Scientist: The target is a cellulose synthase from Sphingomonadaceae, possibly just one domain, and the binder is a nanobody.

Target: MFIERIVEGTPTGLRGWPALVGAMVAEVRSGATEDQARGFFNTVGERLARMAPVDDVEDADVLRDRINALWSTIDFGRVAFRFDDQGIDIHHEGLPHVLGTEDDGLWTSVLGQILEGAYGAWFRSLGSGSHLHTRVIGWTDRGVDLRHGL

Starting nanobody: QVQLVETGGGLVQAGGSLRLSCAASGSTFSTYAMGWFRQAPGKEREFVATISSSGGSTYYADSVKGRFTISRDNGKNMVYLQMHSLKPEDTAIYYCAASRLGGSRSRVLYAYWGQGTQVTVSS

A model of the two together, with the target as the first chain:
Amino acid sequence: MFIERIVEGTPTGLRGWPALVGAMVAEVRSGATEDQARGFFNTVGERLARMAPVDDVEDADVLRDRINALWSTIDFGRVAFRFDDQGIDIHHEGLPHVLGTEDDGLWTSVLGQILEGAYGAWFRSLGSGSHLHTRVIGWTDRGVDLRHGL
Amino acid sequence: QVQLVETGGGLVQAGGSLRLSCAASGSTFSTYAMGWFRQAPGKEREFVATISSSGGSTYYADSVKGRFTISRDNGKNMVYLQMHSLKPEDTAIYYCAASRLGGSRSRVLYAYWGQGTQVTVSS
């Protein structure tokens, strides 16, 4: 399985990384409760957010562009935001589809939890209240939709 | 569904003082973080100050720290900007803004805006 995935077009600069990341994800999930695993992957998202601080950003286009620069660097897709008086819609597209030996259901769950952590951390650093949260709303064929609000 | 109306703008000499007021209509004022922003001709709207819904936390742009004070009176549905040591570069239209998400230097968190009041500081 691992060798076959590498042969079938895994990027040459990242040959073994999907399998290694998949093994790490599986080990975390097998050794933790659902709440502990979610907390872990939320914290992974928070670490990613610290790589692209936004606390000095005053404009929505600059915010989107700075976050997308990070996502581009790690090949994690791109985001668009829609702001309203109750919260923020987050449309994230182009996430990697495959982690080594992991099934798609596990991967989508982990990706969602990482993104909840990252976007939550960014909006909190912009001044969003501690009682607000970021949650996955649903998955689409192009990516994942999240909502920041109550 | 809050309406905001700013008052108290005008012409003032450099070094002078001015107090802006923002009256909010609506019964939910105490749940909003409030902010003041300003816009000089030909420039983008910039952050001035913000105050939490309770009044317990404030933040200021570096350019106004020590000179401006934001405050609020939730009993009267008012937010204020007390300005001292005014400079010609403070000349702008000043806007009051409200956010359910929290106080922020970023315009994107504020859903409601007043029409603005002009402050002109002569040299």
């Amino acid at each position: 399985m691992f060798i076959e995935r590498i042969v079938e077009g895994t990027p040459t600069g990242l040959r073994g990384w999907p399998a290694l990341v998949g093994a790490m994800v599986a080990e975390v999930r097998s050794g933790a409760t659902e709440d502990q695993a979610r907390g872990f992957f939320n914290t992974v998202g928070e670490r990613l957010a610290r790589m692209a601080p936004v606390d000095d950003v005053e404009d929505a286009d600059v915010l989107r562009d700075r976050i997308n620069a990070l996502w581009s660097t790690i090949d994690f897709g791109r985001v668009a935001f829609r702001f309203d008086d109750q919260g923020i819609d987050i449309h994230h597209e182009g996430l990697p589809h495959v982690l080594g030996t992991e099934d798609d259901g596990l991967w989508t769950s982990v990706l969602g939890q990482i993104l909840e952590g990252a976007y939550g951390a960014w909006f909190r650093s912009l001044g969003s209240g501690s009682h607000l949260h970021t949650r996955v709303i649903g998955w689409t064929d192009r990516g994942v939709d999240l909502r920041h609000g109550l | 569904q809050v309406q905001l109306v700013e008052t108290g703008g005008g012409l003032v000499q450099a070094g002078g003082s001015l107090r802006l007021s923002c009256a909010a209509s609506g019964s939910t004022f105490s749940t909003y973080a409030m902010g003041w922003f300003r816009q000089a001709p030909g420039k983008e709207r910039e952050f001035v100050a913000t105050i939490s819904s309770s009044g317990g936390s404030t933040y200021y742009a570096d350019s106004v720290k020590g000179r401006f004070t934001i405050s609020r009176d939730n009993g009267k549905n008012m937010v204020y900007l007390q300005m001292h040591s005014l400079k010609p570069e403070d000349t702008a239209i000043y806007y009051c803004a409200a956010s359910r998400l929290g106080g922020s230097r970023s315009r994107v968190l504020y859903a409601y805006w007043g029409q603005g009041t002009q402050v002109t500081v002569s040299s």

Where is the site?

Colleague: Numbering each chain sequentially, the binder's CDR3 loop meets acidic target loops around Glu58 and Asp85, hydrophobic residues including Phe83, Ile88 and Leu126, and the Gly127 to Gly129 stretch. All structures and binding outcomes here are computed, not measured.

Scientist: The starting design is our reference. What does the first round give, with leucine in place of the binder's Ser106?

Colleague: A large predicted gain, making this the reference. Serine only grazes the target's Val57, Glu58, Asp59 and Leu126, whereas leucine nestles against them, probably burying more nonpolar surface. Elsewhere, the binder's Phe47 reaches Glu58, while its Leu109 leaves Leu126 and Gly127.

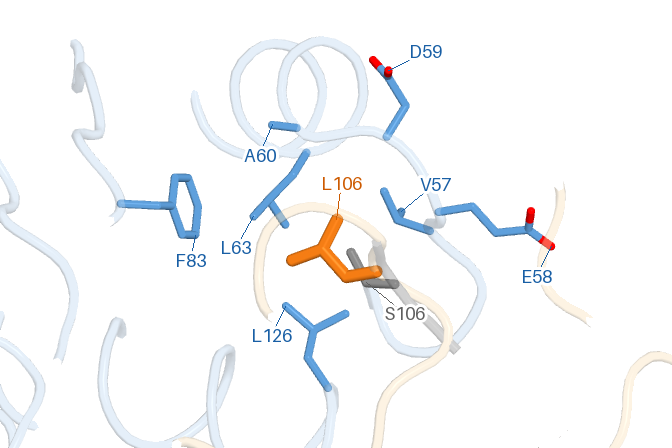
Leucine (orange) in place of Ser106 (gray), with target residues in blue, including Val57, Glu58, Asp59 and Leu126. Each close-up shows one of several predicted models, with close polar atoms joined by dashes; the text counts only contacts that most of the models share.

Scientist: And leucine in place of Gly102?

Colleague: It comes out far behind in the prediction. Glycine sits lightly against the target's Gly127 to Gly129; with leucine, the model cannot place the binder reliably. Space may be tight there.

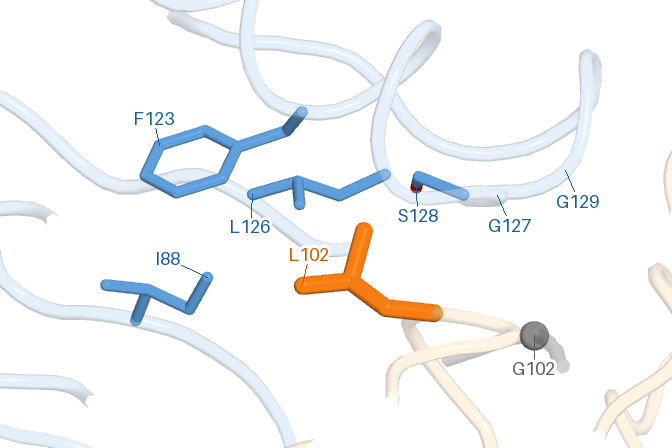
Leucine in place of Gly102, with the target's Gly127, Ser128 and Gly129.

Scientist: What about glutamate in place of Leu101?

Colleague: That scores far below the reference. Leucine rests on the target's Gly87 and Leu132 and makes backbone hydrogen bonds with Ser128 and Gly129. Glutamate yields no dependable complex, plausibly because a negative charge suits neither nonpolar packing nor the acidic surroundings.

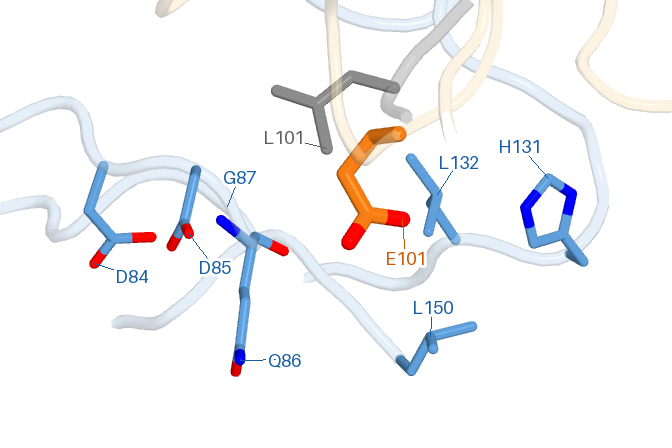
Glutamate in place of Leu101, with the target's Asp85, Gly87 and Leu132.

Scientist: Serine in place of Arg105?

Colleague: The binder is much less likely to bind, by the model. Arginine lies along the target's Asp56, Val57 and Glu58, forming a salt bridge with Glu58. Serine leaves the binding geometry uncertain, perhaps for lack of both reach and positive charge.

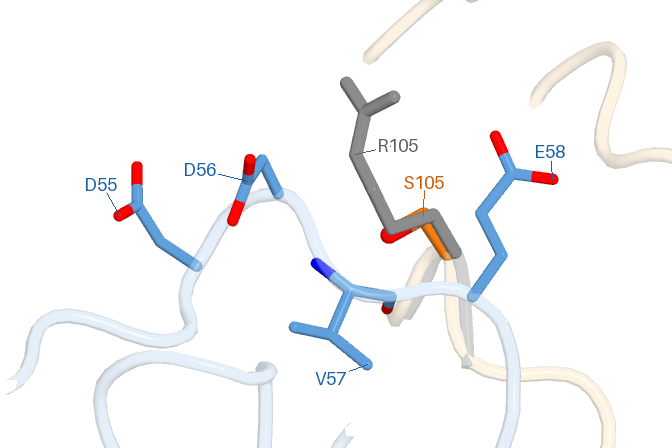
Serine in place of Arg105, overlaid on the earlier design's pose, with the target's Asp55 to Glu58.

Scientist: How does alanine in place of Gly103 fare?

Colleague: It comes out ahead in the prediction and becomes the reference. Glycine merely brushes the target's Leu126 and Gly127, while alanine forms a backbone hydrogen bond with Gly127. Its methyl may steady the loop, although the binder loses Phe47's hydrogen bond and Arg107's salt bridge, both to Glu58.

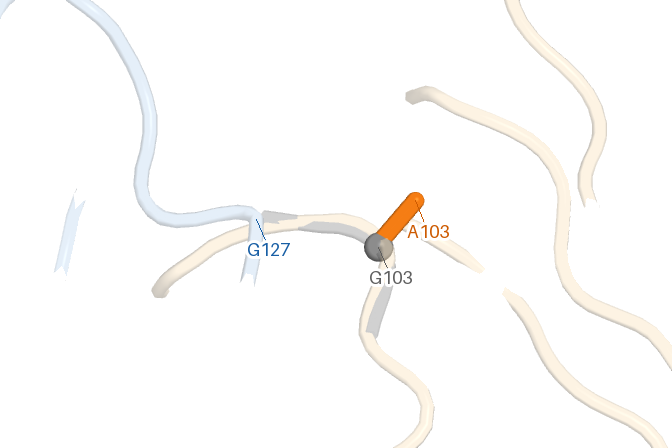
Alanine in place of Gly103, with the target's Gly127.

Scientist: Tyrosine in place of Leu101?

Colleague: A large predicted loss. Tyrosine keeps most of leucine's contacts and adds hydrogen bonds to the target backbone at Asp84 and Gly87. However, the binder's Ala103 loses its bond to Gly127, and its Leu106 and Tyr112 lose packing, suggesting that the ring displaces the loop.

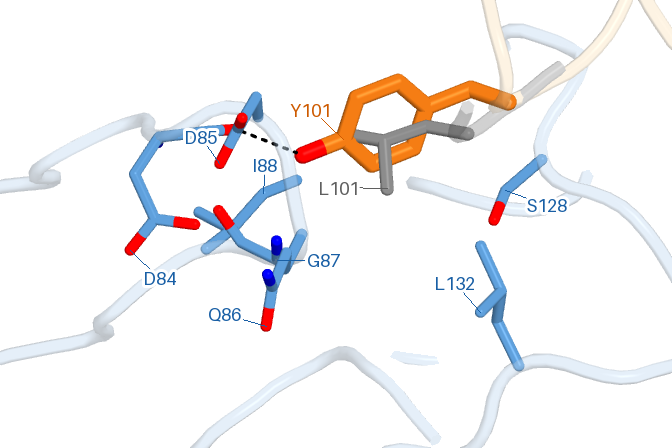
Tyrosine in place of Leu101, with the target's Asp84, Gly87, Ile88 and Leu132.

Scientist: And tyrosine in place of Ser104?

Colleague: That is far inferior by the score. Serine hydrogen bonds to the backbone of the target's Leu126. Tyrosine instead covers Leu126 to Ser128 and bonds to Ser128, while the binder's Arg107 loses its backbone bond with Glu58. The new contacts apparently don't repay the disruption.

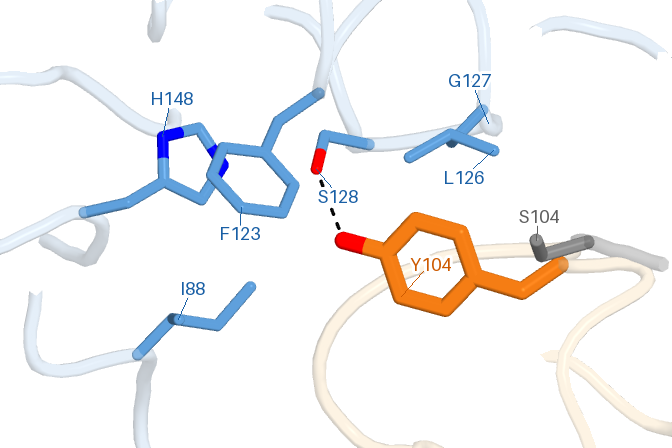
Tyrosine in place of Ser104, with the target's Leu126, Gly127 and Ser128.

Scientist: What happens with glycine in place of Val108?

Colleague: It scores below the reference. Valine sits against the target's Ala60 and Phe83, while glycine hardly reaches Phe83, and the binder's Ala103 loses its bond to Gly127. Lost hydrophobic packing and a looser loop could both contribute.

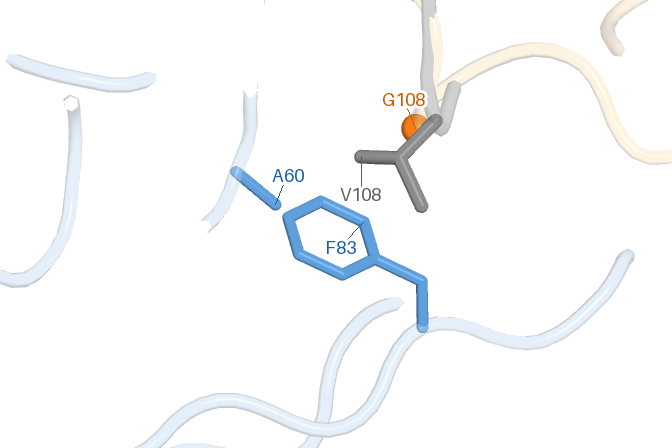
Glycine in place of Val108, with the target's Ala60 and Phe83.

Scientist: Threonine in place of Gly102?

Colleague: The prediction puts it far behind. Glycine's light contact with the target's Gly127 to Gly129 gives way to an unreliable placement, as with leucine. Even a modest side chain seems hard to accommodate.

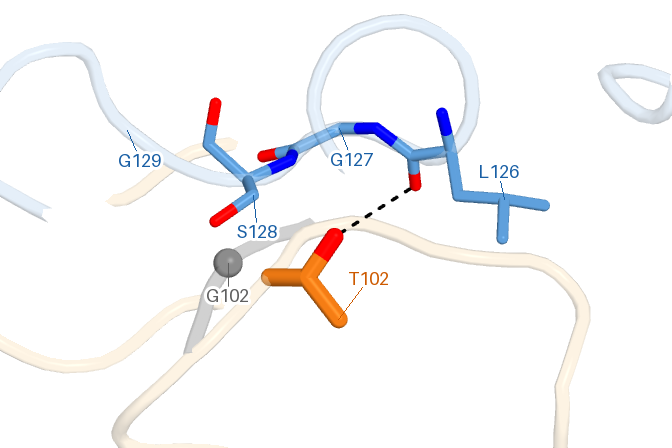
Threonine in place of Gly102, with the target's Leu126 to Gly129.

Scientist: Asparagine in place of Arg100?

Colleague: The binder is more likely to bind, by the model, so this becomes the reference. Arginine leans against the target's Asp85, whereas asparagine hydrogen bonds to its backbone. That directed bond may explain the improvement, despite the binder's Leu106 losing contact with Phe83.

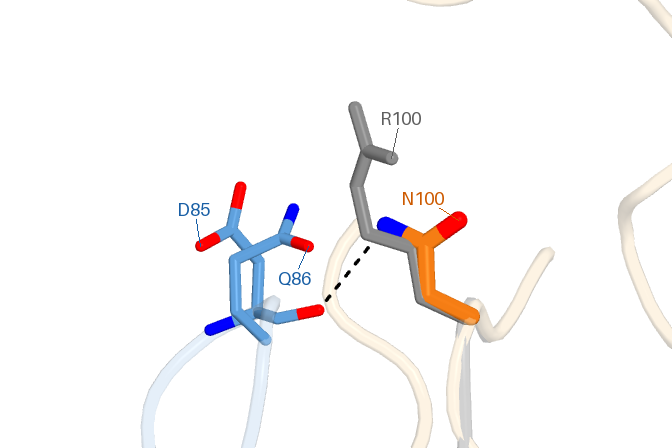
Asparagine in place of Arg100, with the target's Asp85 and Gln86.

Scientist: What about serine in place of Gly102?

Colleague: A large predicted loss. Serine presses closer than glycine to the target's Gly127 and Ser128 and bonds to the Gly127 backbone, but the binder's Leu101 loses its backbone bond with Gly129. All three replacements suggest a need for glycine's small size or flexibility.

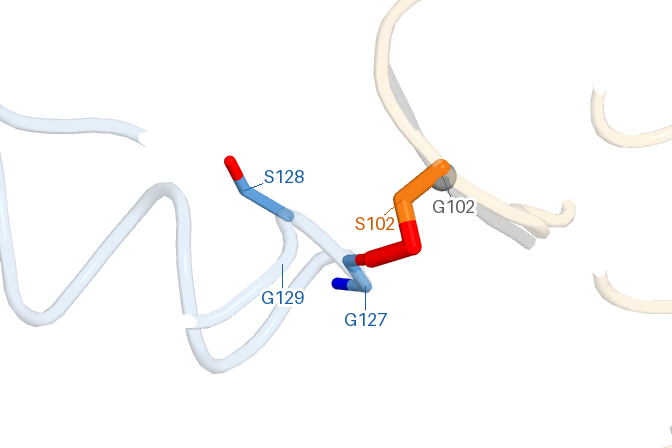
Serine in place of Gly102, with the target's Gly127, Ser128 and Gly129.

Scientist: Tryptophan in place of Leu106?

Colleague: It scores far below the reference. Leucine fits against the target's Val57 to Asp59 and Leu126, but tryptophan gives no trustworthy arrangement. Its double ring is probably too bulky.

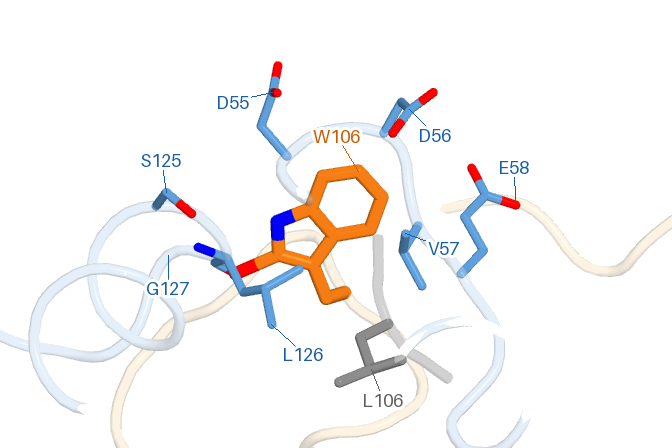
Tryptophan in place of Leu106, with the target's Val57, Glu58 and Leu126.

Scientist: Aspartate in place of Asn100?

Colleague: That is much less likely to bind, by the model. Asparagine's bond to the target's Asp85 backbone disappears, as do the bonds from the binder's Tyr112 to Asp85 and Arg107 to Glu58. Aspartate's side chain cannot donate a hydrogen bond, and its charge probably repels Asp85.

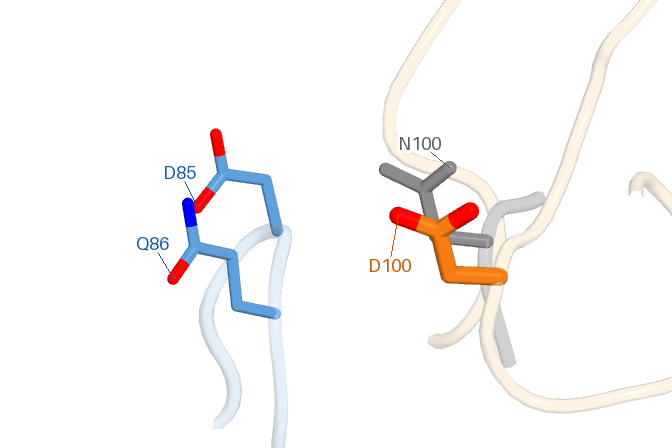
Aspartate in place of Asn100, with the target's Asp85 and Gln86.

Scientist: Serine in place of Ala111?

Colleague: The prediction is essentially level, so alanine stays. Both rest against the target's Asp85, and the hydroxyl adds no hydrogen bond to the target.

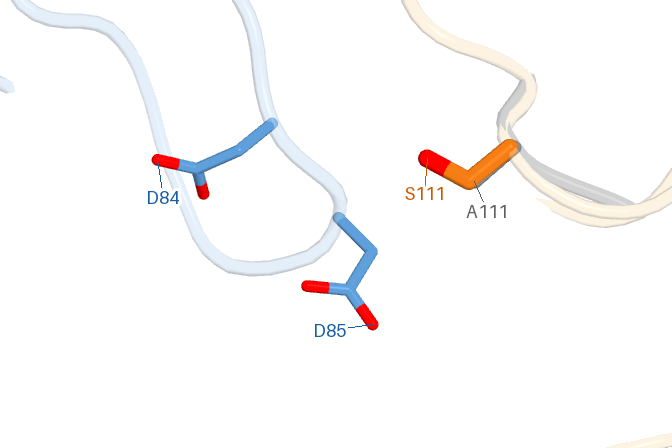
Serine in place of Ala111, with the target's Asp84 and Asp85.

Scientist: And isoleucine in place of Leu106?

Colleague: It is far inferior by the score. Isoleucine trades leucine's contact with the target's Asp59 for Ala60 and Leu63, while the binder's Leu101 and Arg107 lose their backbone bonds with Gly129 and Glu58. Branching nearer the backbone may shift the loop, so shape seems to matter alongside hydrophobicity.

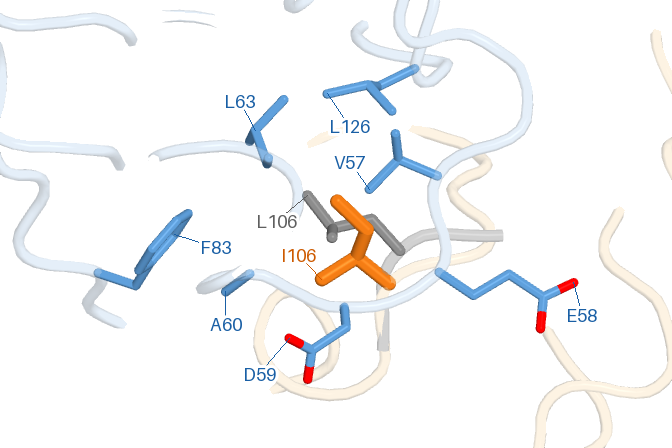
Isoleucine in place of Leu106, with the target's Val57, Ala60, Leu63 and Leu126.

Scientist: Which design is best overall?

Colleague: The one carrying Asn100, Ala103 and Leu106. It comes out far ahead of the start in the prediction, with a confidently modelled interface, though Ala103's bond to Gly127 no longer appears.

Final nanobody: QVQLVETGGGLVQAGGSLRLSCAASGSTFSTYAMGWFRQAPGKEREFVATISSSGGSTYYADSVKGRFTISRDNGKNMVYLQMHSLKPEDTAIYYCAASNLGASRLRVLYAYWGQGTQVTVSS

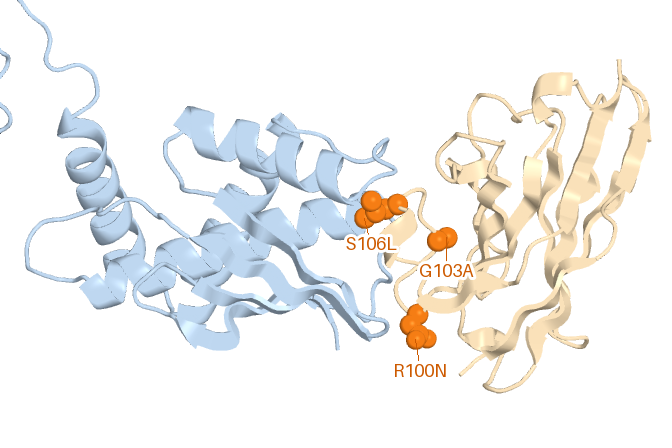
The final complex, target pale blue and binder pale orange, with side chains that differ from the start as orange spheres.

Scientist: So what does this target want from a binder?

Colleague: The predictions favor well-fitted hydrophobic side chains: the binder's Leu101 against the target's Ile88 and Leu132, Leu106 between Val57 and Leu126, and Val108 on Ala60 and Phe83. They favor a compact loop of Gly102, Ala103 and Ser104, Arg105 beside the target's acidic loop, and Asn100 bonding to the Asp85 backbone. The binder's Arg107 and Tyr112, never varied, bond to Asp59 and Asp85 respectively, while position 111 accepts alanine or serine.

On the binder, they disfavor negative charge at 100 or 101, the bulky rings tried at 101, 104 and 106, isoleucine at 106, any tested side chain at 102, and trimming 105 or 108. Above all, avoid buying new contacts at the cost of the backbone hydrogen bonds to the target's Glu58 and Gly129.